Designing a minibinder for PrgE

A phenylalanine on a strand, with lysines nearby, is the most distinctive residue of this site on the type III secretion system protein PrgE from Lactobacillales. All structures and binding effects here come from computation and may be mistaken.

Target: MRYKRPTGNRNEKKEFALGVHEAEIKFVKMKQSSKGNDVFLMLLKGEEGETAFFNFTFGKDFTEENMNYLLASIEDHGVDIPDLAFDYSQETADFLKGQTVYILVEEKEFKGEVQHAVSAFFTQEEYEDFIVEQSENGTE

Starting binder, 81 residues: SRENRRIRRFLREYLRWARRQPPFYGEELRRQMRRLFRRLRERFPDSEAVREAVAFLEEQMPYFDYLEDAIRFLLQFFADD

A model of the two together, with the target as the first chain:
Amino acid sequence: MRYKRPTGNRNEKKEFALGVHEAEIKFVKMKQSSKGNDVFLMLLKGEEGETAFFNFTFGKDFTEENMNYLLASIEDHGVDIPDLAFDYSQETADFLKGQTVYILVEEKEFKGEVQHAVSAFFTQEEYEDFIVEQSENGTE
Amino acid sequence: SRENRRIRRFLREYLRWARRQPPFYGEELRRQMRRLFRRLRERFPDSEAVREAVAFLEEQMPYFDYLEDAIRFLLQFFADD
Repeated sequence: MRYKRPTGNRNEKKEFALGVHEAEIKFVKMKQSSKGNDVFLMLLKGEEGETAFFNFTFGKDFTEENMNYLLASIEDHGVDIPDLAFDYSQETADFLKGQTVYILVEEKEFKGEVQHAVSAFFTQEEYEDFIVEQSENGTE
Repeated sequence: SRENRRIRRFLREYLRWARRQPPFYGEELRRQMRRLFRRLRERFPDSEAVREAVAFLEEQMPYFDYLEDAIRFLLQFFADD
């Protein structure tokens, strides 16, 4: 074996690879979007030090469904889901902080640049199905 | 909004600079984050949103291991719908 000095920055794993991951919700900031929507801005941190930010938007037709997938992801990590409204509130933000979730990371184009973005929270079944499907296709 | 676009442009330029630096750690990271906060407040002194975002980041400094992530938080905070 011939020694090769590492040439990359040790912290180069700053973004998630495409596909599915586990992540921790490190904090949740309540904010307003530019159009006045209520938003949770979330920091997600991966097991290898990856970081991503996710905006969970309230007041949309998809909000209830998206919250249920987020909560299901948390429940699938062994957490009992409390009887809360899960609305745009500090109480909801406080519950989400610290929870482990399954996420899907996809490419998103913005102003001619391709970025890795969190597009969904997955149940455990969705996470496992993705991994199986990806291995059957032979690459990713 | 026009203000959000101006803020994001400033942050993207800052991000390009930050990506060219070796990673900052410890006290130097904290100094660089405070420098970012100061420059942001100076450039946008009348922005309540900038004051809010910076105040939050000051409280959450321990959760950031890299200057780039603080800049990325701010870019998301000022993103348009």

The binder initially meets that phenylalanine, target F27, and the surrounding strands mainly through helices 3 and 4. Each design makes one swap in the binder and is compared with the baseline, the best design so far.

Q: Tell me what D65G does to affinity for the target.

A: It leaves predicted affinity about the same. Binder D65, in the loop between helices 3 and 4, forms a salt bridge with target K45. Glycine makes no lasting contact, while binder Q76 gains one with target N55. The bridge seems dispensable, perhaps because water competes for these charges. The baseline stays.

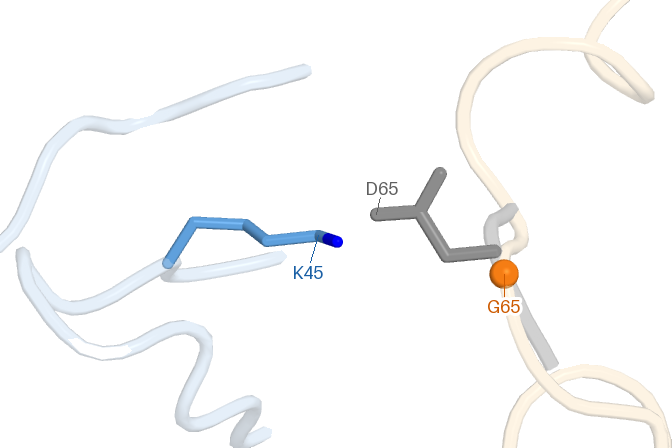
D65G near target K45, with the old side chain gray, the new one orange and target residues blue. Here and below, any dashes link polar atoms that lie close in one sampled model; the text goes by what most predictions agree on, which may be fewer bonds.

Q: Does F64V make the binder stick better to the target?

A: Yes, predicted binding improves greatly. Binder F64, in the same loop, rests against target F27, which valine only grazes. Elsewhere, binder Q60 gains a hydrogen bond to target K97, and binder Y66 settles against target T51 and hydrogen-bonds to the backbone of target G49. The smaller side chain may let its neighbors seat better. F64V enters the baseline.

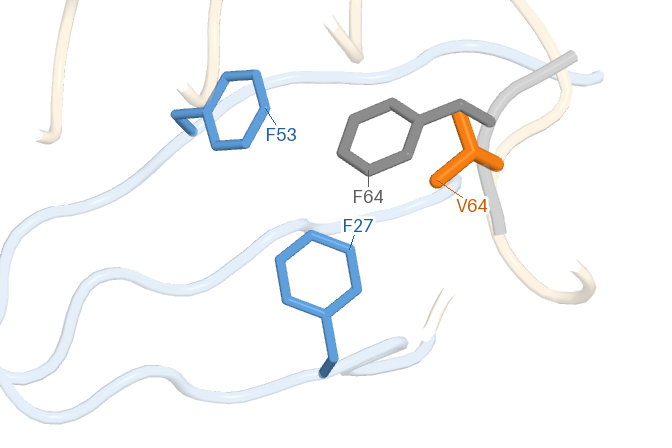
F64V with target F27 and F53.

Q: What's the binding verdict on F56D?

A: Unfavorable: much weaker predicted binding. Binder F56, on helix 3, lies across target F27, V28 and K29. With aspartate, the binder cannot be placed reliably, so its contacts are unknown. A short, charged group probably cannot replace a ring over this greasy patch. F56 stays.

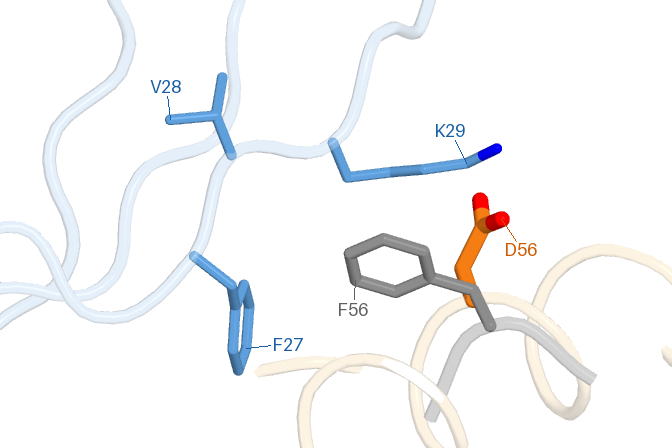
F56D, overlaid on the earlier design's pose, with target F27, V28 and K29.

Q: Does P23D weaken binding?

A: Yes, it is predicted to, by a wide margin. Binder P23, in a loop, only brushes target N9, and aspartate only brushes target N11. However, binder Y66 loses its contacts with target G49 and T51. Proline's rigidity may hold the loop in a shape that supports the wider interface. P23 is kept.

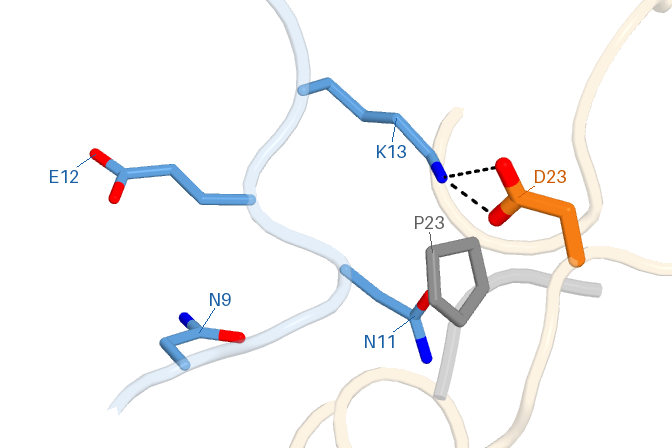
P23D with target N9, N11, E12 and K13.

Q: Is Y66F a gain-of-affinity swap?

A: No, it sharply reduces predicted affinity. Binder loop residue Y66 leans on target K13 and T51 and hydrogen-bonds to the G49 backbone. Phenylalanine, lacking the hydroxyl, meets target K14 instead, and binder D69 loses its salt bridge with target K13. The hydroxyl likely fixes the ring in place. Y66 remains.

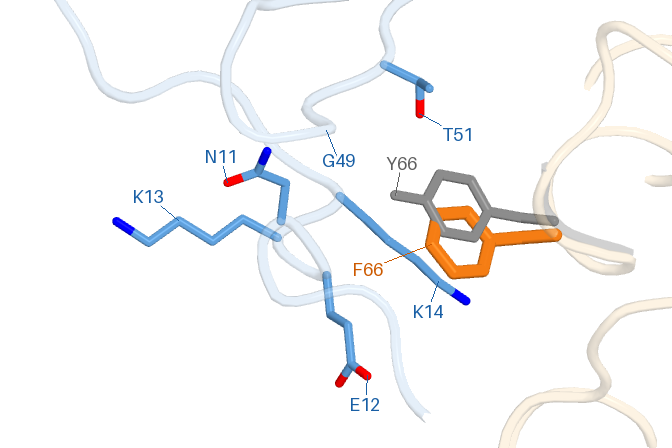
Y66F with target N11, E12, K13, K14, G49 and T51.

Q: Tell me what F56W does to affinity.

A: It lowers predicted affinity greatly. Tryptophan still covers target F27, V28 and K29, and binder R72 gains contact with target K13. But binder E52 no longer nestles against target K29, binder Y63 leaves target K26, and binder Q76 loses a hydrogen bond to target N55. The larger ring may push its neighbors out of position. The baseline is unchanged.

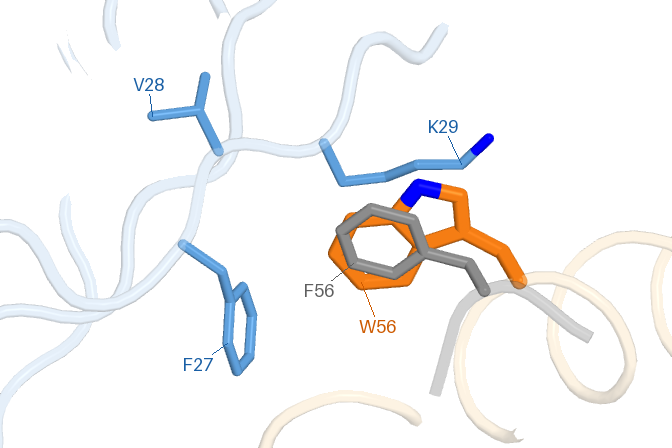
F56W with target F27, V28 and K29.

Q: I would appreciate your view: does Q76E make the binder stick better?

A: Yes, modelled binding improves. Binder Q76, on helix 4, touches target L41, hydrogen-bonds to target N55 and makes a backbone hydrogen bond with target K31. Glutamate keeps these and adds contact with target F53. Its charge may also suit the lysine-rich surroundings, although no new salt bridge appears. Q76E joins F64V in the baseline.

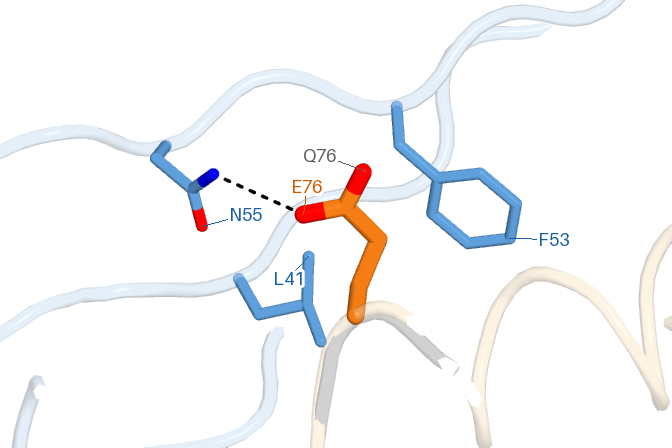
Q76E with target L41, F53 and N55.

Q: What's the verdict on D81N?

A: Unfavorable: far weaker computed binding. D81, the binder's last residue, fits against target S33, S34 and K35, hydrogen-bonding to S33 and to the loop's backbone. Asparagine retains only backbone-mediated bonds with S33 and S34, and binder Y66 loses its bond to target G49. A carboxylate probably suits these donors and the nearby lysine better than a neutral amide. D81 stays.

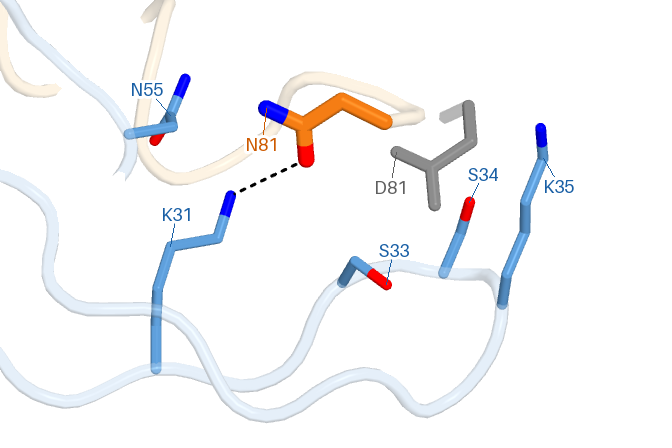
D81N with target K31, S33, S34, K35 and N55.

Q: Does F56D weaken binding on the current baseline?

A: Yes, the predicted loss is again large. Without the ring over target F27, V28 and K29, no dependable pose emerges. Glutamate at binder position 76 apparently cannot compensate, and the swap is dropped.

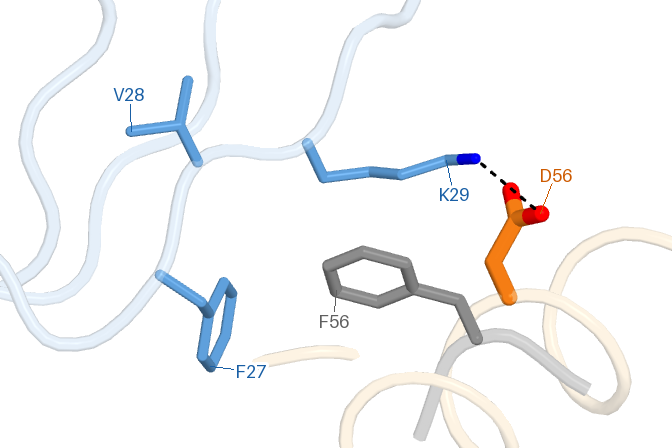
F56D beside target F27, V28 and K29.

Q: Is F56A a gain-of-affinity swap?

A: No, expected affinity falls steeply. Alanine gives up target F27 and V28 and scarcely reaches K29. Binder E59 replaces E52 as the salt-bridge partner of target K29, and binder Y63 replaces Q60 in bonding to target K97. These exchanges seem unable to repay the lost nonpolar surface, so aspartate's charge was probably not the only problem here. F56 remains.

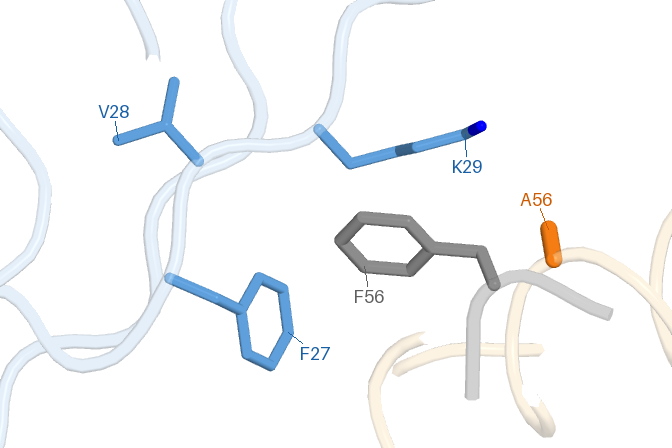
F56A with target F27, V28 and K29.

Q: What does E52G do to affinity?

A: It lowers predicted affinity considerably. Binder E52, on helix 3, lies alongside target K29 and pairs with its charge, whereas glycine does neither. Binder F56 also loses target V28, binder E76 loses target F53, and binder D81 loses a hydrogen bond to target S33. Glycine may loosen the helix too, so the salt bridge need not be the whole explanation. E52 is retained.

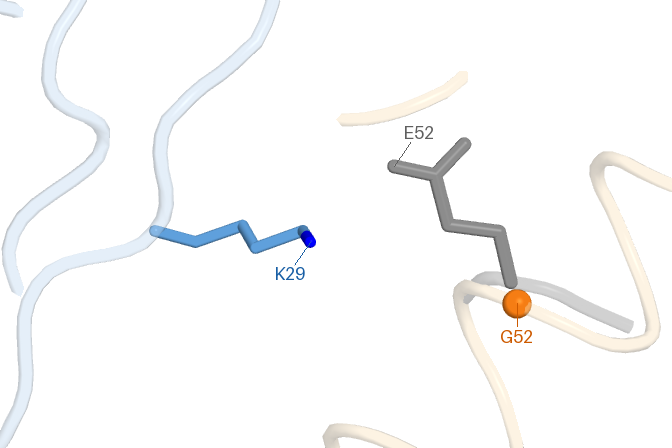
E52G with target K29.

Q: Does A79V make the binder stick better?

A: No, it makes predicted binding much worse. Binder A79, in the tail after helix 4, lightly touches target S34, and valine lightly touches both K31 and S34. The contacts do not explain the drop, though a branched side chain might constrain the tail. The baseline holds.

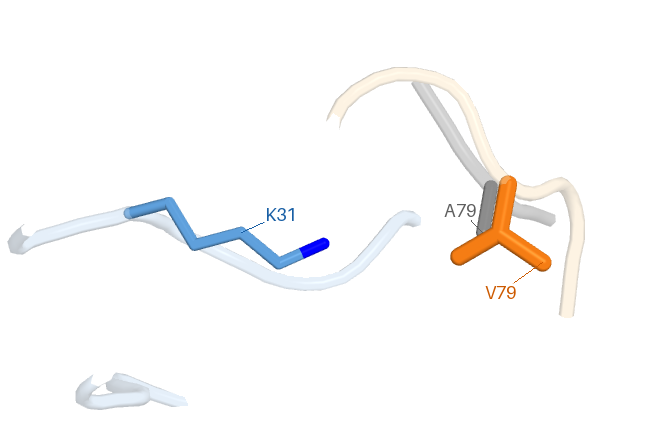
A79V with target K31.

Q: What's the verdict on Y66F now that the baseline carries Q76E?

A: Unfavorable: weaker predicted binding, though less drastically than before. The ring keeps target K13 and picks up E12, but loses T51 and the bond to the G49 backbone. Both phenylalanine designs lose those same contacts, which supports an anchoring role for the hydroxyl. Y66 stays.

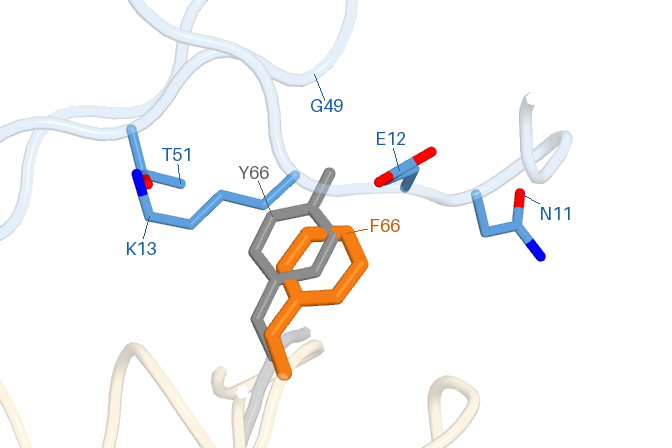
Y66F with target N11, E12, K13, G49 and T51.

Q: Does L74F weaken binding?

A: No, it is predicted to strengthen it. Neither leucine nor phenylalanine at this helix 4 position makes lasting contact with the target. Binder L57 now reaches target F27, while binder D69 no longer rests against target T51. The effect is presumably indirect, with the larger residue adjusting how the binder's helices fit together. L74F is carried into the baseline.

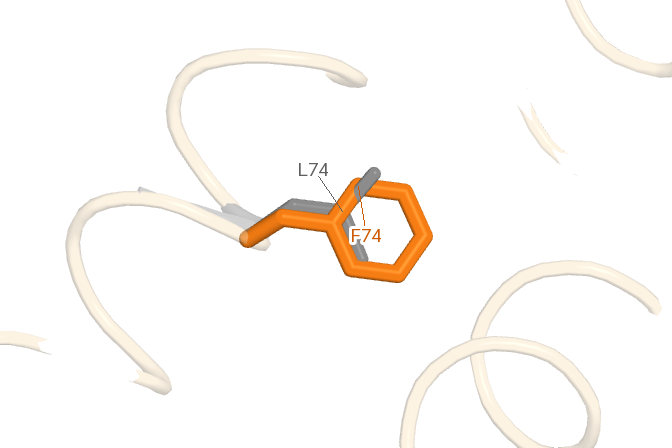
L74F, with no target residue close enough to be drawn.

Q: Is F56H a gain-of-affinity swap?

A: No, it reduces modelled affinity. Histidine keeps target F27 and K29 but misses V28, and binder P23 loses contact with target N11. A smaller, more polar ring seems to be only a partial substitute on this patch. F56 is kept.

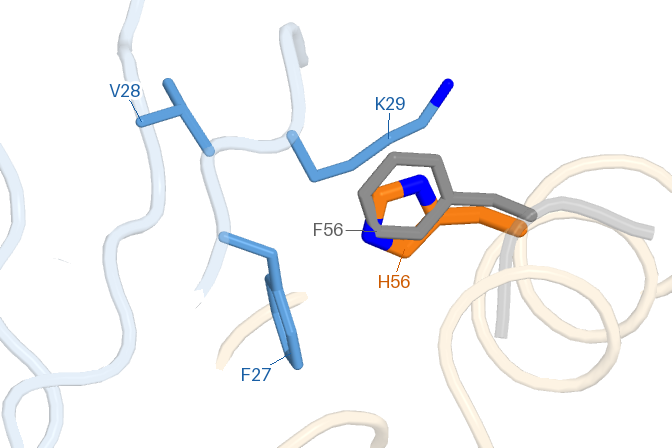
F56H with target F27, V28 and K29.

Q: Tell me what Y25H does to affinity.

A: It leaves predicted affinity essentially unchanged. Binder loop residue Y25 sits against target N11, and histidine holds no persistent contact. This peripheral touch seems to contribute little. The baseline stays.

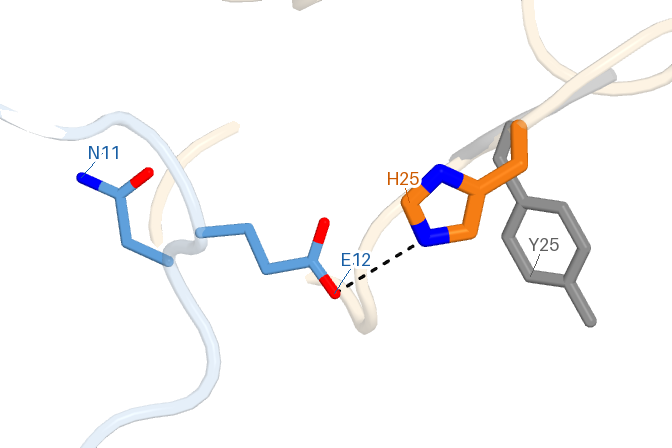
Y25H with target N11 and E12.

The best design overall carries F64V+L74F+Q76E. It is predicted to bind far better than the starting binder, and its interface is modelled with confidence.

Final binder: SRENRRIRRFLREYLRWARRQPPFYGEELRRQMRRLFRRLRERFPDSEAVREAVAFLEEQMPYVDYLEDAIRFFLEFFADD

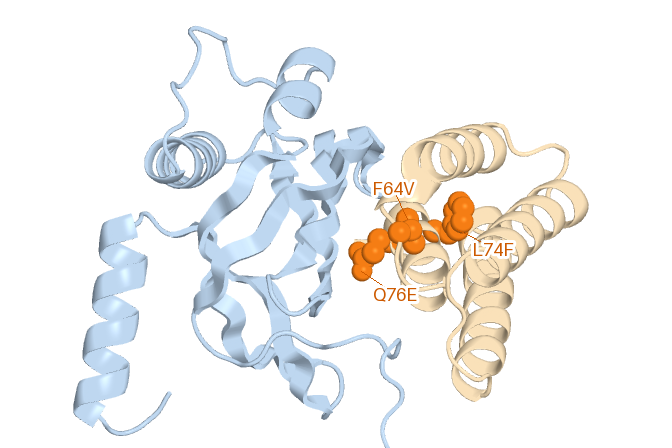
The whole final complex, with the target pale blue, the binder pale orange and side chains that differ from the start as orange spheres.

The predictions favor nonpolar cover for the target's strands, with well-placed polar groups around it. Binder position 56 does best as phenylalanine over target F27, V28 and K29, ahead of aspartate, alanine, histidine and tryptophan. Binder F73 and F77 extend that cover to target L41, F53 and K31, though neither was varied. Around this center, the predictions favor binder E52 beside target K29, the hydroxyl of binder Y66 toward target G49, binder E76 near target F53 and N55, and binder D81 against target S33 to K35.

Shape appears to count as well: the models prefer valine to phenylalanine at binder position 64, phenylalanine to leucine at 74, proline at 23 and alanine at 79. Binder D65 and Y25 tolerate the swaps tried. The changes to avoid, on these predictions, are resizing or adding polarity to the ring at binder position 56, removing the hydroxyl at 66 and giving up the acids at 52 and 81.